The starting design was a 116-residue nanobody modelled against a BetR domain-containing protein from Nocardia puris, possibly just one domain of it. All structures and binding effects here are computed, not measured, and may be mistaken.

Target: MIMDPIDRSTADAVLLAIRQAGQTQKAVRVAVGIPPTTWRNRVRGIRSFRAHELVRIARHLHIPPGRFLDDLVESVR

Starting nanobody: EVQLQASGGGLVQAGGSLRLSCAASRSISEFNFMGWYRQAPGKQRELVASITFFERTKYPDSVKGRFAISRDNAENTVYLQMNSLKPEDTAVYYCNTRDSGGREFWGQGTQVTVSS

Modelled complex:
């Protein structure tokens, strides 16, 4: 399976956001309702995070809902 | 209003190293992008390193492997580590930031001079 570098980069951003919030991956995936297998594929960069998944993660972590997208836009400039 | 103060420039021998600092008057967590640009006399300003809020970094080929950008939220500072410096790196180095609304802010430059 070929991993998209953008998907890997986004996964790294999500993992960093979780660490900065002082939470665990389990706490976040449970809070936003993402099943364990789905979560693993997202954070390993095998499948892209969906837009609504990123919004829910951002809301749970108390960061602006658009922050992941804004960060990606800046990264591909 | 955001004020950026770039520092750490100076004269260094070829092959040497310098570390530039860009201190912000507000929390750097407010910015989606922070970057270092350079401009030599008679040349266009060029990006040499950038870092996003979630620490995605970018470098042009001319400096890749030699320059490293980092950020420190606690110090409200972005750093540029410059290694294996060449005379071609001689320039005024500027830092800039961009907020969520797309507004850009620029610091005053710091001179880097690399002698042979």
């Amino acid at each position: 399976m070929i991993m998209d570098p953008i998907d890997r980069s986004t996964a790294d951003a999500v993992l960093l956001a979780i660490r900065q919030a002082g939470q665990t991956q389990k706490a976040v995936r449970v809070a936003v309702g993402i099943p364990p297998t789905t979560w693993r594929n997202r954070v390993r960069g095998i499948r892209s995070f969906r837009a609504h998944e990123l919004v829910r993660i951002a809301r749970h972590l108390h960061i602006p809902p658009g922050r992941f997208l804004d960060d990606l836009v800046e990264s591909v400039r | 209003e955001v004020q950026l103060q770039a520092s750490g420039g100076g004269l260094v021998q070829a092959g040497g190293s310098l570390r530039l600092s860009c201190a912000a008057s507000r929390s750097i967590s407010e910015f989606n992008f922070m970057g270092w640009y350079r401009q030599a006399p008679g040349k266009q300003r060029e990006l040499v390193a950038s870092i996003t809020f979630f620490e995605r970094t970018k470098y042009p080929d001319s400096v890749k492997g030699r320059f490293a950008i980092s950020r420190d939220n606690a110090e409200n500072t972005v750093y540029l580590q410059m290694n294996s410096l060449k005379p071609e790196d001689t320039a005024v180095y500027y830092c800039n930031t961009r907020d969520s609304g797309g507004r850009e802010f620029w610091g005053q430059g710091t001179q880097v001079t690399v002698s042979s």

Numbering runs sequentially along each chain, not by an antibody scheme. The nanobody sat across two mostly helical stretches of the target, around Ser9 to Ala17 and Arg67 to Arg77. In its CDR2, Phe54 lay against a largely hydrophobic patch, while Thr52 and Arg56 engaged target Asp71. From CDR1, Asn32 hydrogen-bonded to target Arg67 and Phe33 rested on Glu74, which also formed a salt bridge with CDR3's Arg98.

Each variant was compared with the template, meaning the best design up to then.

## Variant 1: position 54

Phe54→Leu improved predicted binding and became the template. The CDR2 phenylalanine had touched target Ala13, Leu16, Ala17, Arg67, Phe68 and Asp71, whereas leucine kept to Ala13, Ala17 and Asp71. Backbone hydrogen bonds to Asp71 were lost, but the binder's Phe53 backbone found target Gln20 and its Arg56 settled against Leu16. The smaller hydrophobic side chain may have let the loop sit more comfortably.

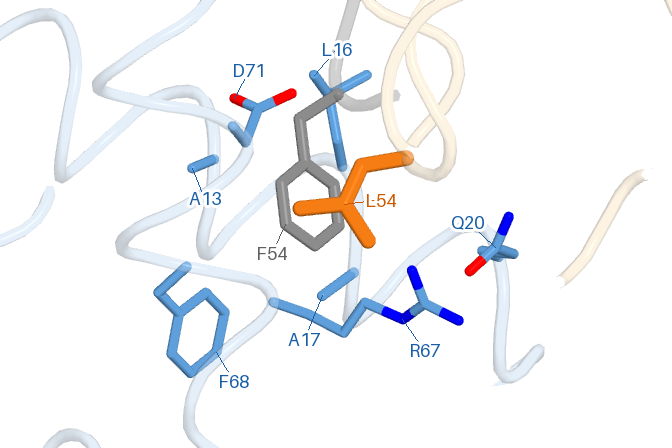
Phe54→Leu near target Ala13, Ala17 and Asp71, with the old side chain gray, the new one orange and target residues blue. In every panel, a dashed line is a polar contact in that particular model; the description keeps to bonds found in a majority of the models.

## Variant 2: position 54

With Leu54→Ile, predicted binding was reduced. Isoleucine still touched target Ala13 and Asp71 but lost Ala17, and the bond from the binder's Phe53 to Gln20 disappeared, despite new contacts nearby. Isoleucine is the same size as leucine but branches closer to the backbone, so shape probably mattered here.

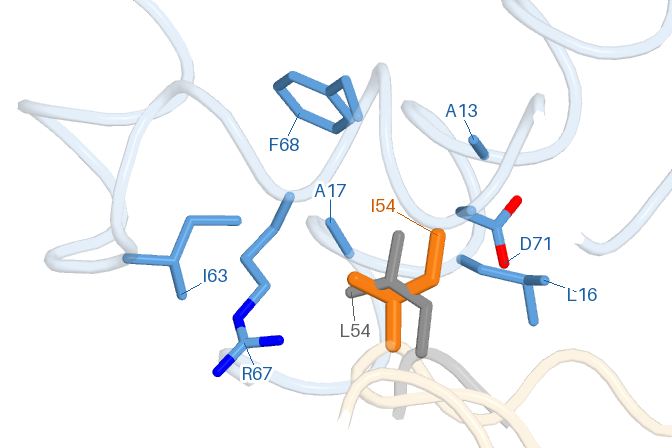
Leu54→Ile beside target Ala13, Ala17 and Asp71.

## Variant 3: positions 30, 31 and 100

Glu30→Gln/Phe31→Gln/Ser100→Arg was expected to be a stronger binder, and all three swaps were carried forward. In CDR1, Glu30 had made no lasting contact, but Gln30 hydrogen-bonded to target Arg67 through side chain and backbone, while Ser29's backbone bond to it was lost. Position 31 stayed peripheral. In CDR3, Ser100 had only grazed target Asp70, whereas arginine formed a salt bridge with it and leaned on Arg67 despite their like charges. No single swap could be given the credit.

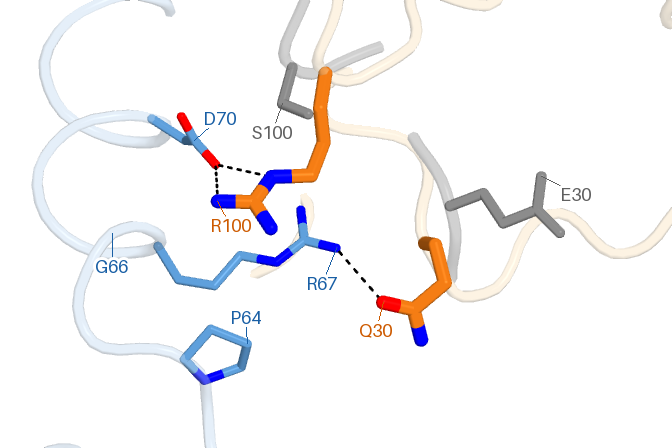
Ser100→Arg and Glu30→Gln around target Arg67 and Asp70.

## Variant 4: position 98

Arg98→Gln sharply reduced predicted binding. The CDR3 arginine had lain against target Glu74 and Arg77, forming a salt bridge with the glutamate. With glutamine, the nanobody could not be placed reliably. Losing the charge pair probably cost more than was gained by easing repulsion from Arg77.

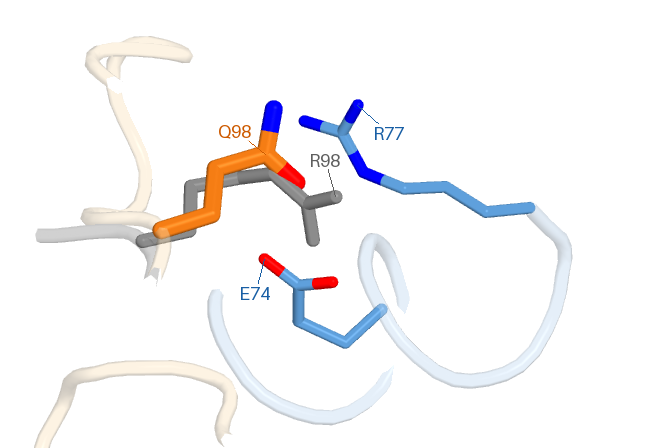
Arg98→Gln laid onto the template's pose, near target Glu74 and Arg77.

## Variant 5: positions 31, 33 and 54

Gln31→Glu/Phe33→Arg/Leu54→Tyr was expected to be a much weaker binder, and no dependable pose emerged. In the template, Gln31 brushed target Arg67, Phe33 rested on Glu74, and Leu54 touched Ala13, Ala17, Phe68 and Asp71. The new charges looked complementary on paper, but the variant also removed an aromatic contact and put a hydroxyl at the hydrophobic patch. The effects could not be separated.

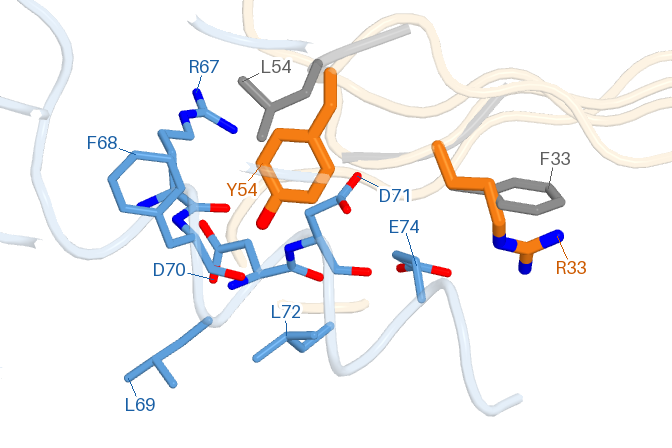
Leu54→Tyr and Phe33→Arg laid onto the template's pose, near target Phe68, Asp71 and Glu74.

## Variant 6: position 56

Predicted binding fell steeply with Arg56→Phe. This CDR2 arginine had formed salt bridges with target Asp12 and Asp71, hydrogen-bonded to the Ser9 backbone and lain along Leu16 and Ser75. The variant's placement was uncertain. An aromatic ring offers bulk but neither charge nor hydrogen-bond donors, which likely made it a poor partner for the aspartates.

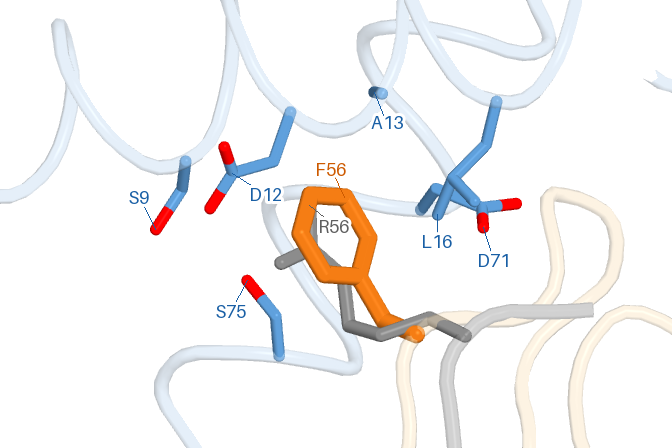
Arg56→Phe among target Ser9, Asp12, Leu16 and Asp71.

## Variant 7: positions 32, 98 and 100

For Asn32→Tyr/Arg98→Lys/Arg100→Asn, predicted binding was greatly reduced. No trustworthy pose was found. The swaps altered the binder's partners for target Arg67, Asp70 and Glu74 all at once. Lysine retained the positive charge at 98, but this combination could not show whether it would do in place of arginine.

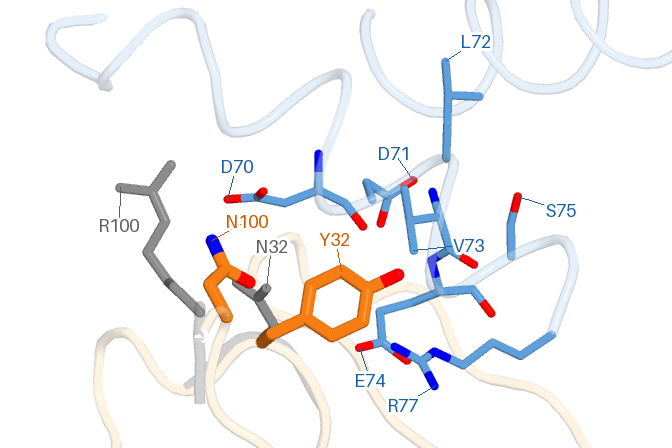
Asn32→Tyr and Arg100→Asn laid onto the template's pose, near target Asp70 and Glu74.

## Variant 8: positions 33, 55 and 100

Phe33→Val/Glu55→Ala/Arg100→Gln came out as a far weaker predicted binder. Val33 still touched target Glu74, and Ala55, like the glutamate before it, only skimmed Leu16 and Gln20. Gln100 reduced the Asp70 salt bridge to a neutral hydrogen bond and left Arg67, as did the binder's Gln30. A looser hold on Asp70 and Arg67 was a plausible cause, though the smaller side chain at 33 may also have contributed.

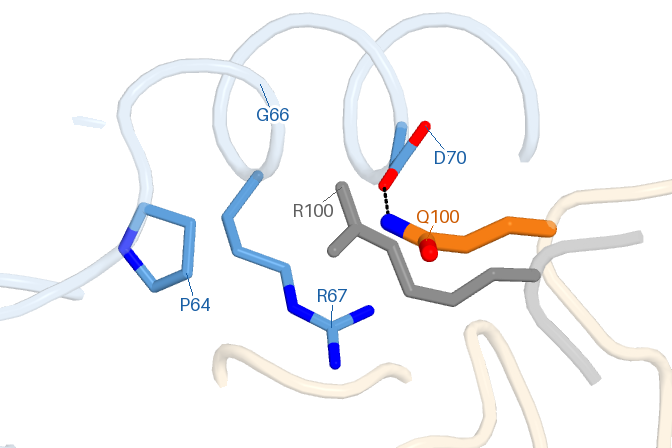
Arg100→Gln beside target Arg67 and Asp70.

## Variant 9: position 56

Arg56→Thr greatly reduced predicted binding. Threonine hydrogen-bonded to target Asp71, but the salt bridges and the contacts with Ser9, Leu16 and Ser75 were gone. The binder's Leu54 also left Ala13 and Ala17 and gained contact with Arg67. Arginine's reach and charge seemed to hold CDR2 across both target helices.

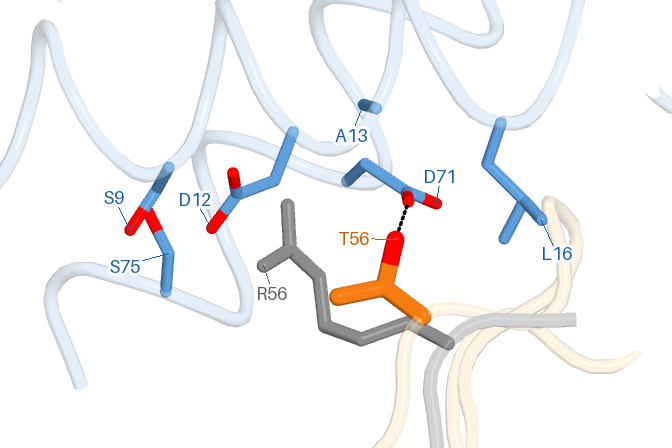
Arg56→Thr near target Ser9, Asp12 and Asp71.

## Variant 10: position 32

Asn32→Leu was expected to bind much more weakly. The CDR1 asparagine had hydrogen-bonded to target Arg67 while nestling against Asp70 and Glu74, and the leucine variant had no convincing pose. Leucine is similar in shape but cannot hydrogen-bond through its side chain, a likely drawback among charged neighbours.

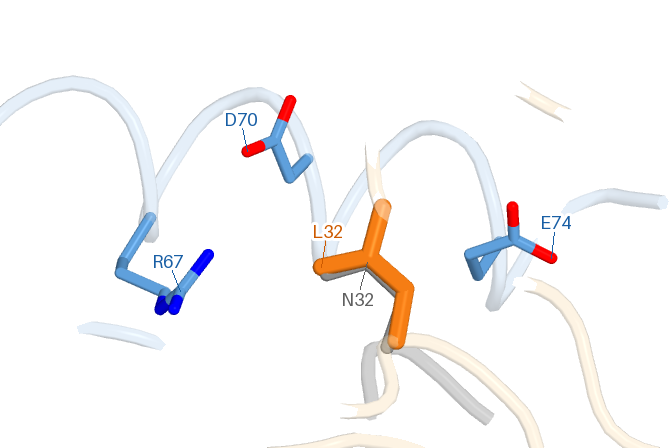
Asn32→Leu among target Arg67, Asp70 and Glu74.

## Variant 11: position 32

With Asn32→Tyr alone, predicted binding dropped heavily. Again the complex could not be modelled with confidence. Tyrosine can hydrogen-bond, but its hydroxyl sits beyond a large ring, probably too far out to replace the compact amide by target Arg67. This swap could by itself have accounted for variant 7.

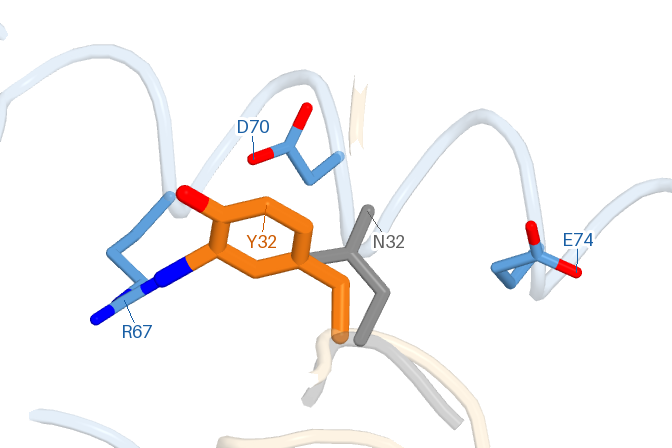
Asn32→Tyr among target Arg67, Asp70 and Glu74.

## Variant 12: position 55

Glu55→Asp improved predicted binding, making it the new template. The CDR2 glutamate had hardly met target Leu16 and Gln20, while aspartate formed a hydrogen bond to Gln20. The charge was the same and no other contact changed, so the shorter, less flexible side chain probably just positioned its carboxylate better.

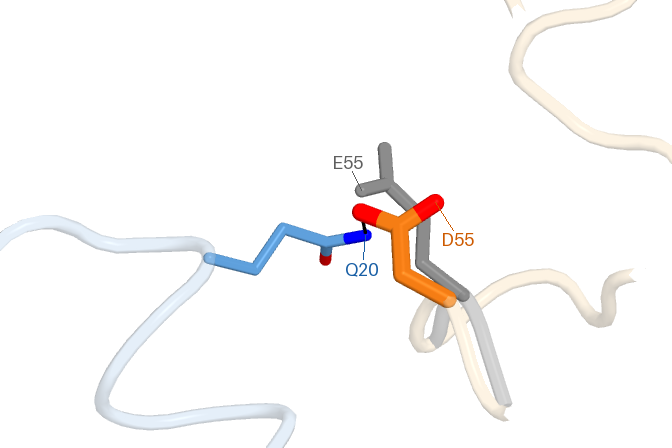
Glu55→Asp next to target Gln20.

## Variant 13: position 52

Thr52→His gave a much weaker predicted binder, with no reliable placement. The CDR2 threonine had hydrogen-bonded to target Asp71, which the binder's Leu54 and Arg56 also contacted. Histidine can donate a hydrogen bond too, but its ring may have been too bulky for that busy spot.

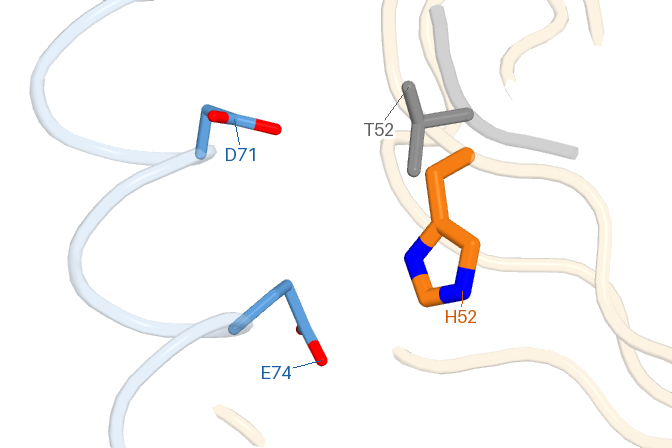
Thr52→His near target Asp71 and Glu74.

## Variant 14: position 98

After Arg98→Pro, predicted binding was severely reduced and the pose was uncertain. Proline could not form the salt bridge to target Glu74, and it may also have distorted the base of CDR3. The glutamine result suggested that losing arginine was explanation enough.

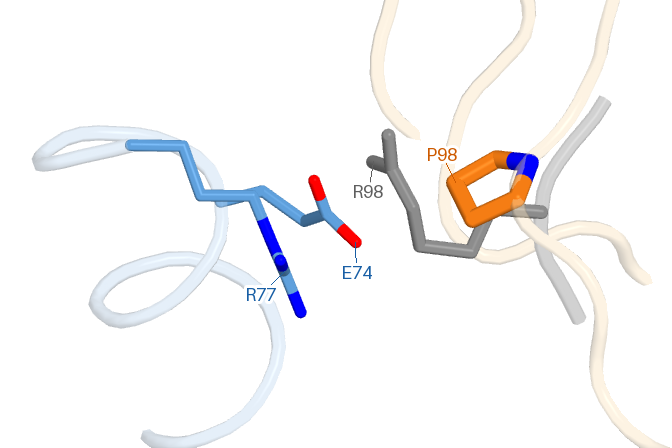
Arg98→Pro laid onto the template's pose, near target Glu74 and Arg77.

## Variant 15: position 54

Leu54→His was expected to be a far weaker binder. Leucine had covered target Ala13, Ala17 and Phe68, next to Asp71, but histidine yielded no credible pose. Since phenylalanine had been accommodated here, polarity against a mostly nonpolar patch seemed a likelier problem than the ring itself.

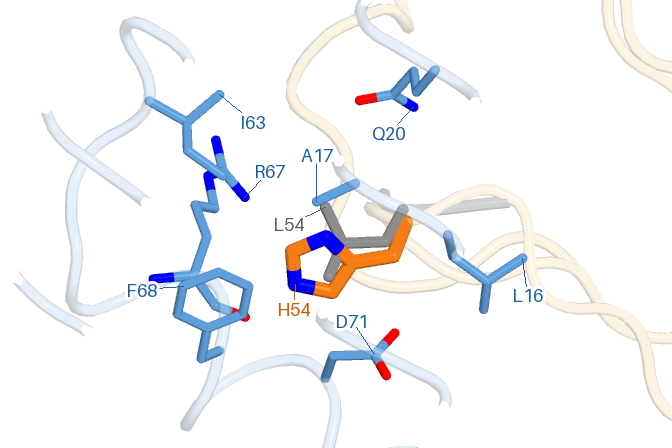
Leu54→His laid onto the template's pose, near target Ala17, Phe68 and Asp71.

## Variant 16: positions 32, 54 and 55

Asn32→Leu/Leu54→Phe/Asp55→Gly reduced predicted binding by a wide margin. Leu32 stayed against target Asp70 and Glu74 but lost the hydrogen bond to Arg67, and Gly55 lost the one to Gln20. Phe54 left Ala13 and spread onto Leu16, Ile63 and Arg67. That broader contact evidently did not compensate, although the blame could not be apportioned.

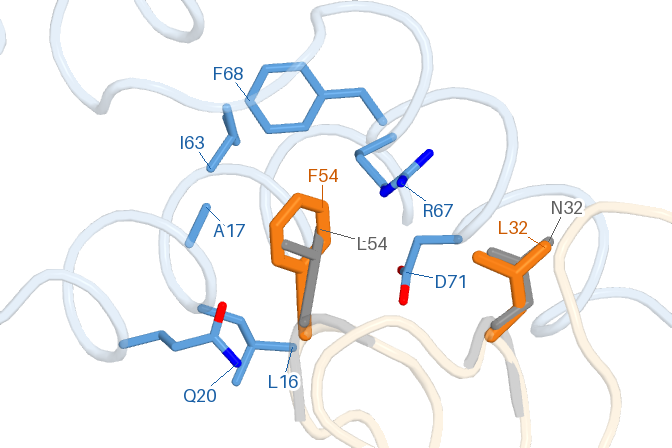
Leu54→Phe and Asn32→Leu, with target Leu16, Ile63, Arg67 and Phe68.

## Variant 17: position 30

Gln30→Ser left predicted binding essentially unchanged, and the template kept glutamine. Serine lost the side-chain hydrogen bond to target Arg67 but preserved the backbone one, while the binder's Lys58 gained a bond to the Arg77 backbone. The glutamine side chain therefore appeared dispensable.

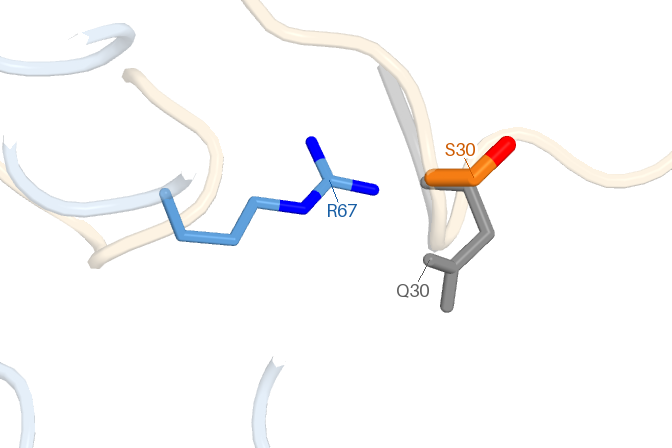
Gln30→Ser beside target Arg67.

## Variant 18: position 56

Arg56→Thr, now on the template carrying Asp55, again cut predicted binding sharply. Threonine kept only a hydrogen bond to target Asp71, and the binder's Leu54 once more slipped off Ala17. The added bond to Gln20 in the template apparently offered no protection against losing the arginine.

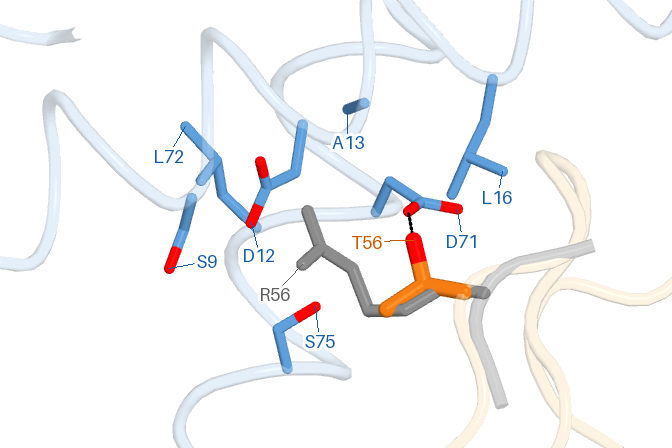
Arg56→Thr near target Asp12, Leu16, Asp71 and Ser75.

## Variant 19: position 98

Arg98→Thr was expected to be a much weaker binder, and its position on the target remained unresolved. Threonine is short and neutral, so it could not reproduce the salt bridge with target Glu74. The agreement with glutamine and proline pointed to a need for a long, positively charged side chain.

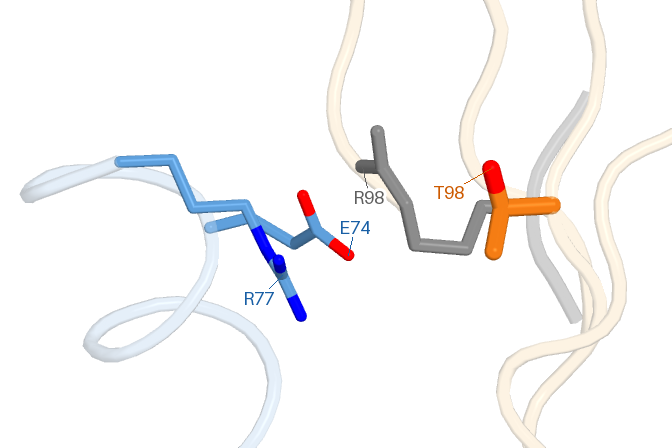
Arg98→Thr laid onto the template's pose, near target Glu74 and Arg77.

## The resulting design and its lessons

The best design was variant 12, carrying Glu30→Gln/Phe31→Gln/Phe54→Leu/Glu55→Asp/Ser100→Arg. Its predicted binding was greatly improved over the start, and its interface was modelled with confidence.

Final nanobody: EVQLQASGGGLVQAGGSLRLSCAASRSISQQNFMGWYRQAPGKQRELVASITFLDRTKYPDSVKGRFAISRDNAENTVYLQMNSLKPEDTAVYYCNTRDRGGREFWGQGTQVTVSS

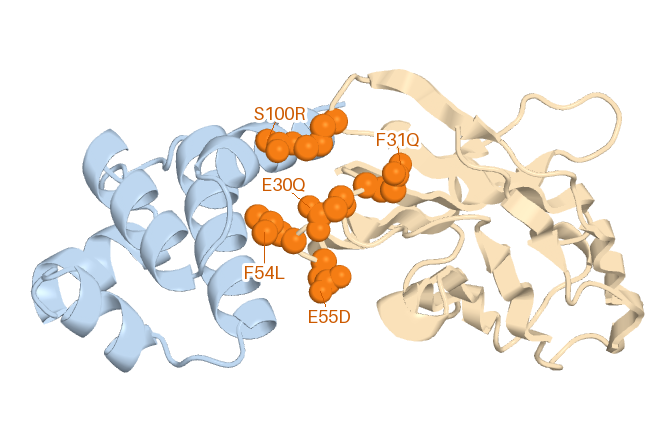
The whole final complex, with the target pale blue, the binder pale orange and side chains that differ from the start as orange spheres.

The predictions favored a binder that met this target's acidic residues with arginines: Arg56 for Asp12 and Asp71, and Arg98 for Glu74. Arg100 opposite Asp70 fitted the pattern, though it was never tested alone. They also favored small polar side chains, with Asn32 by target Arg67, Thr52 on Asp71 and Asp55 on Gln20. At the patch formed by target Ala13, Ala17 and Phe68, binder position 54 did best as leucine, ahead of phenylalanine, isoleucine and histidine.

Position 30 accepted glutamine or serine, while the separate roles of 31 and 33 stayed unsettled. On these predictions, the swaps to avoid were neutral replacements for Arg56 or Arg98, bulky or hydrophobic residues at 32, and polar rings at 52 or 54.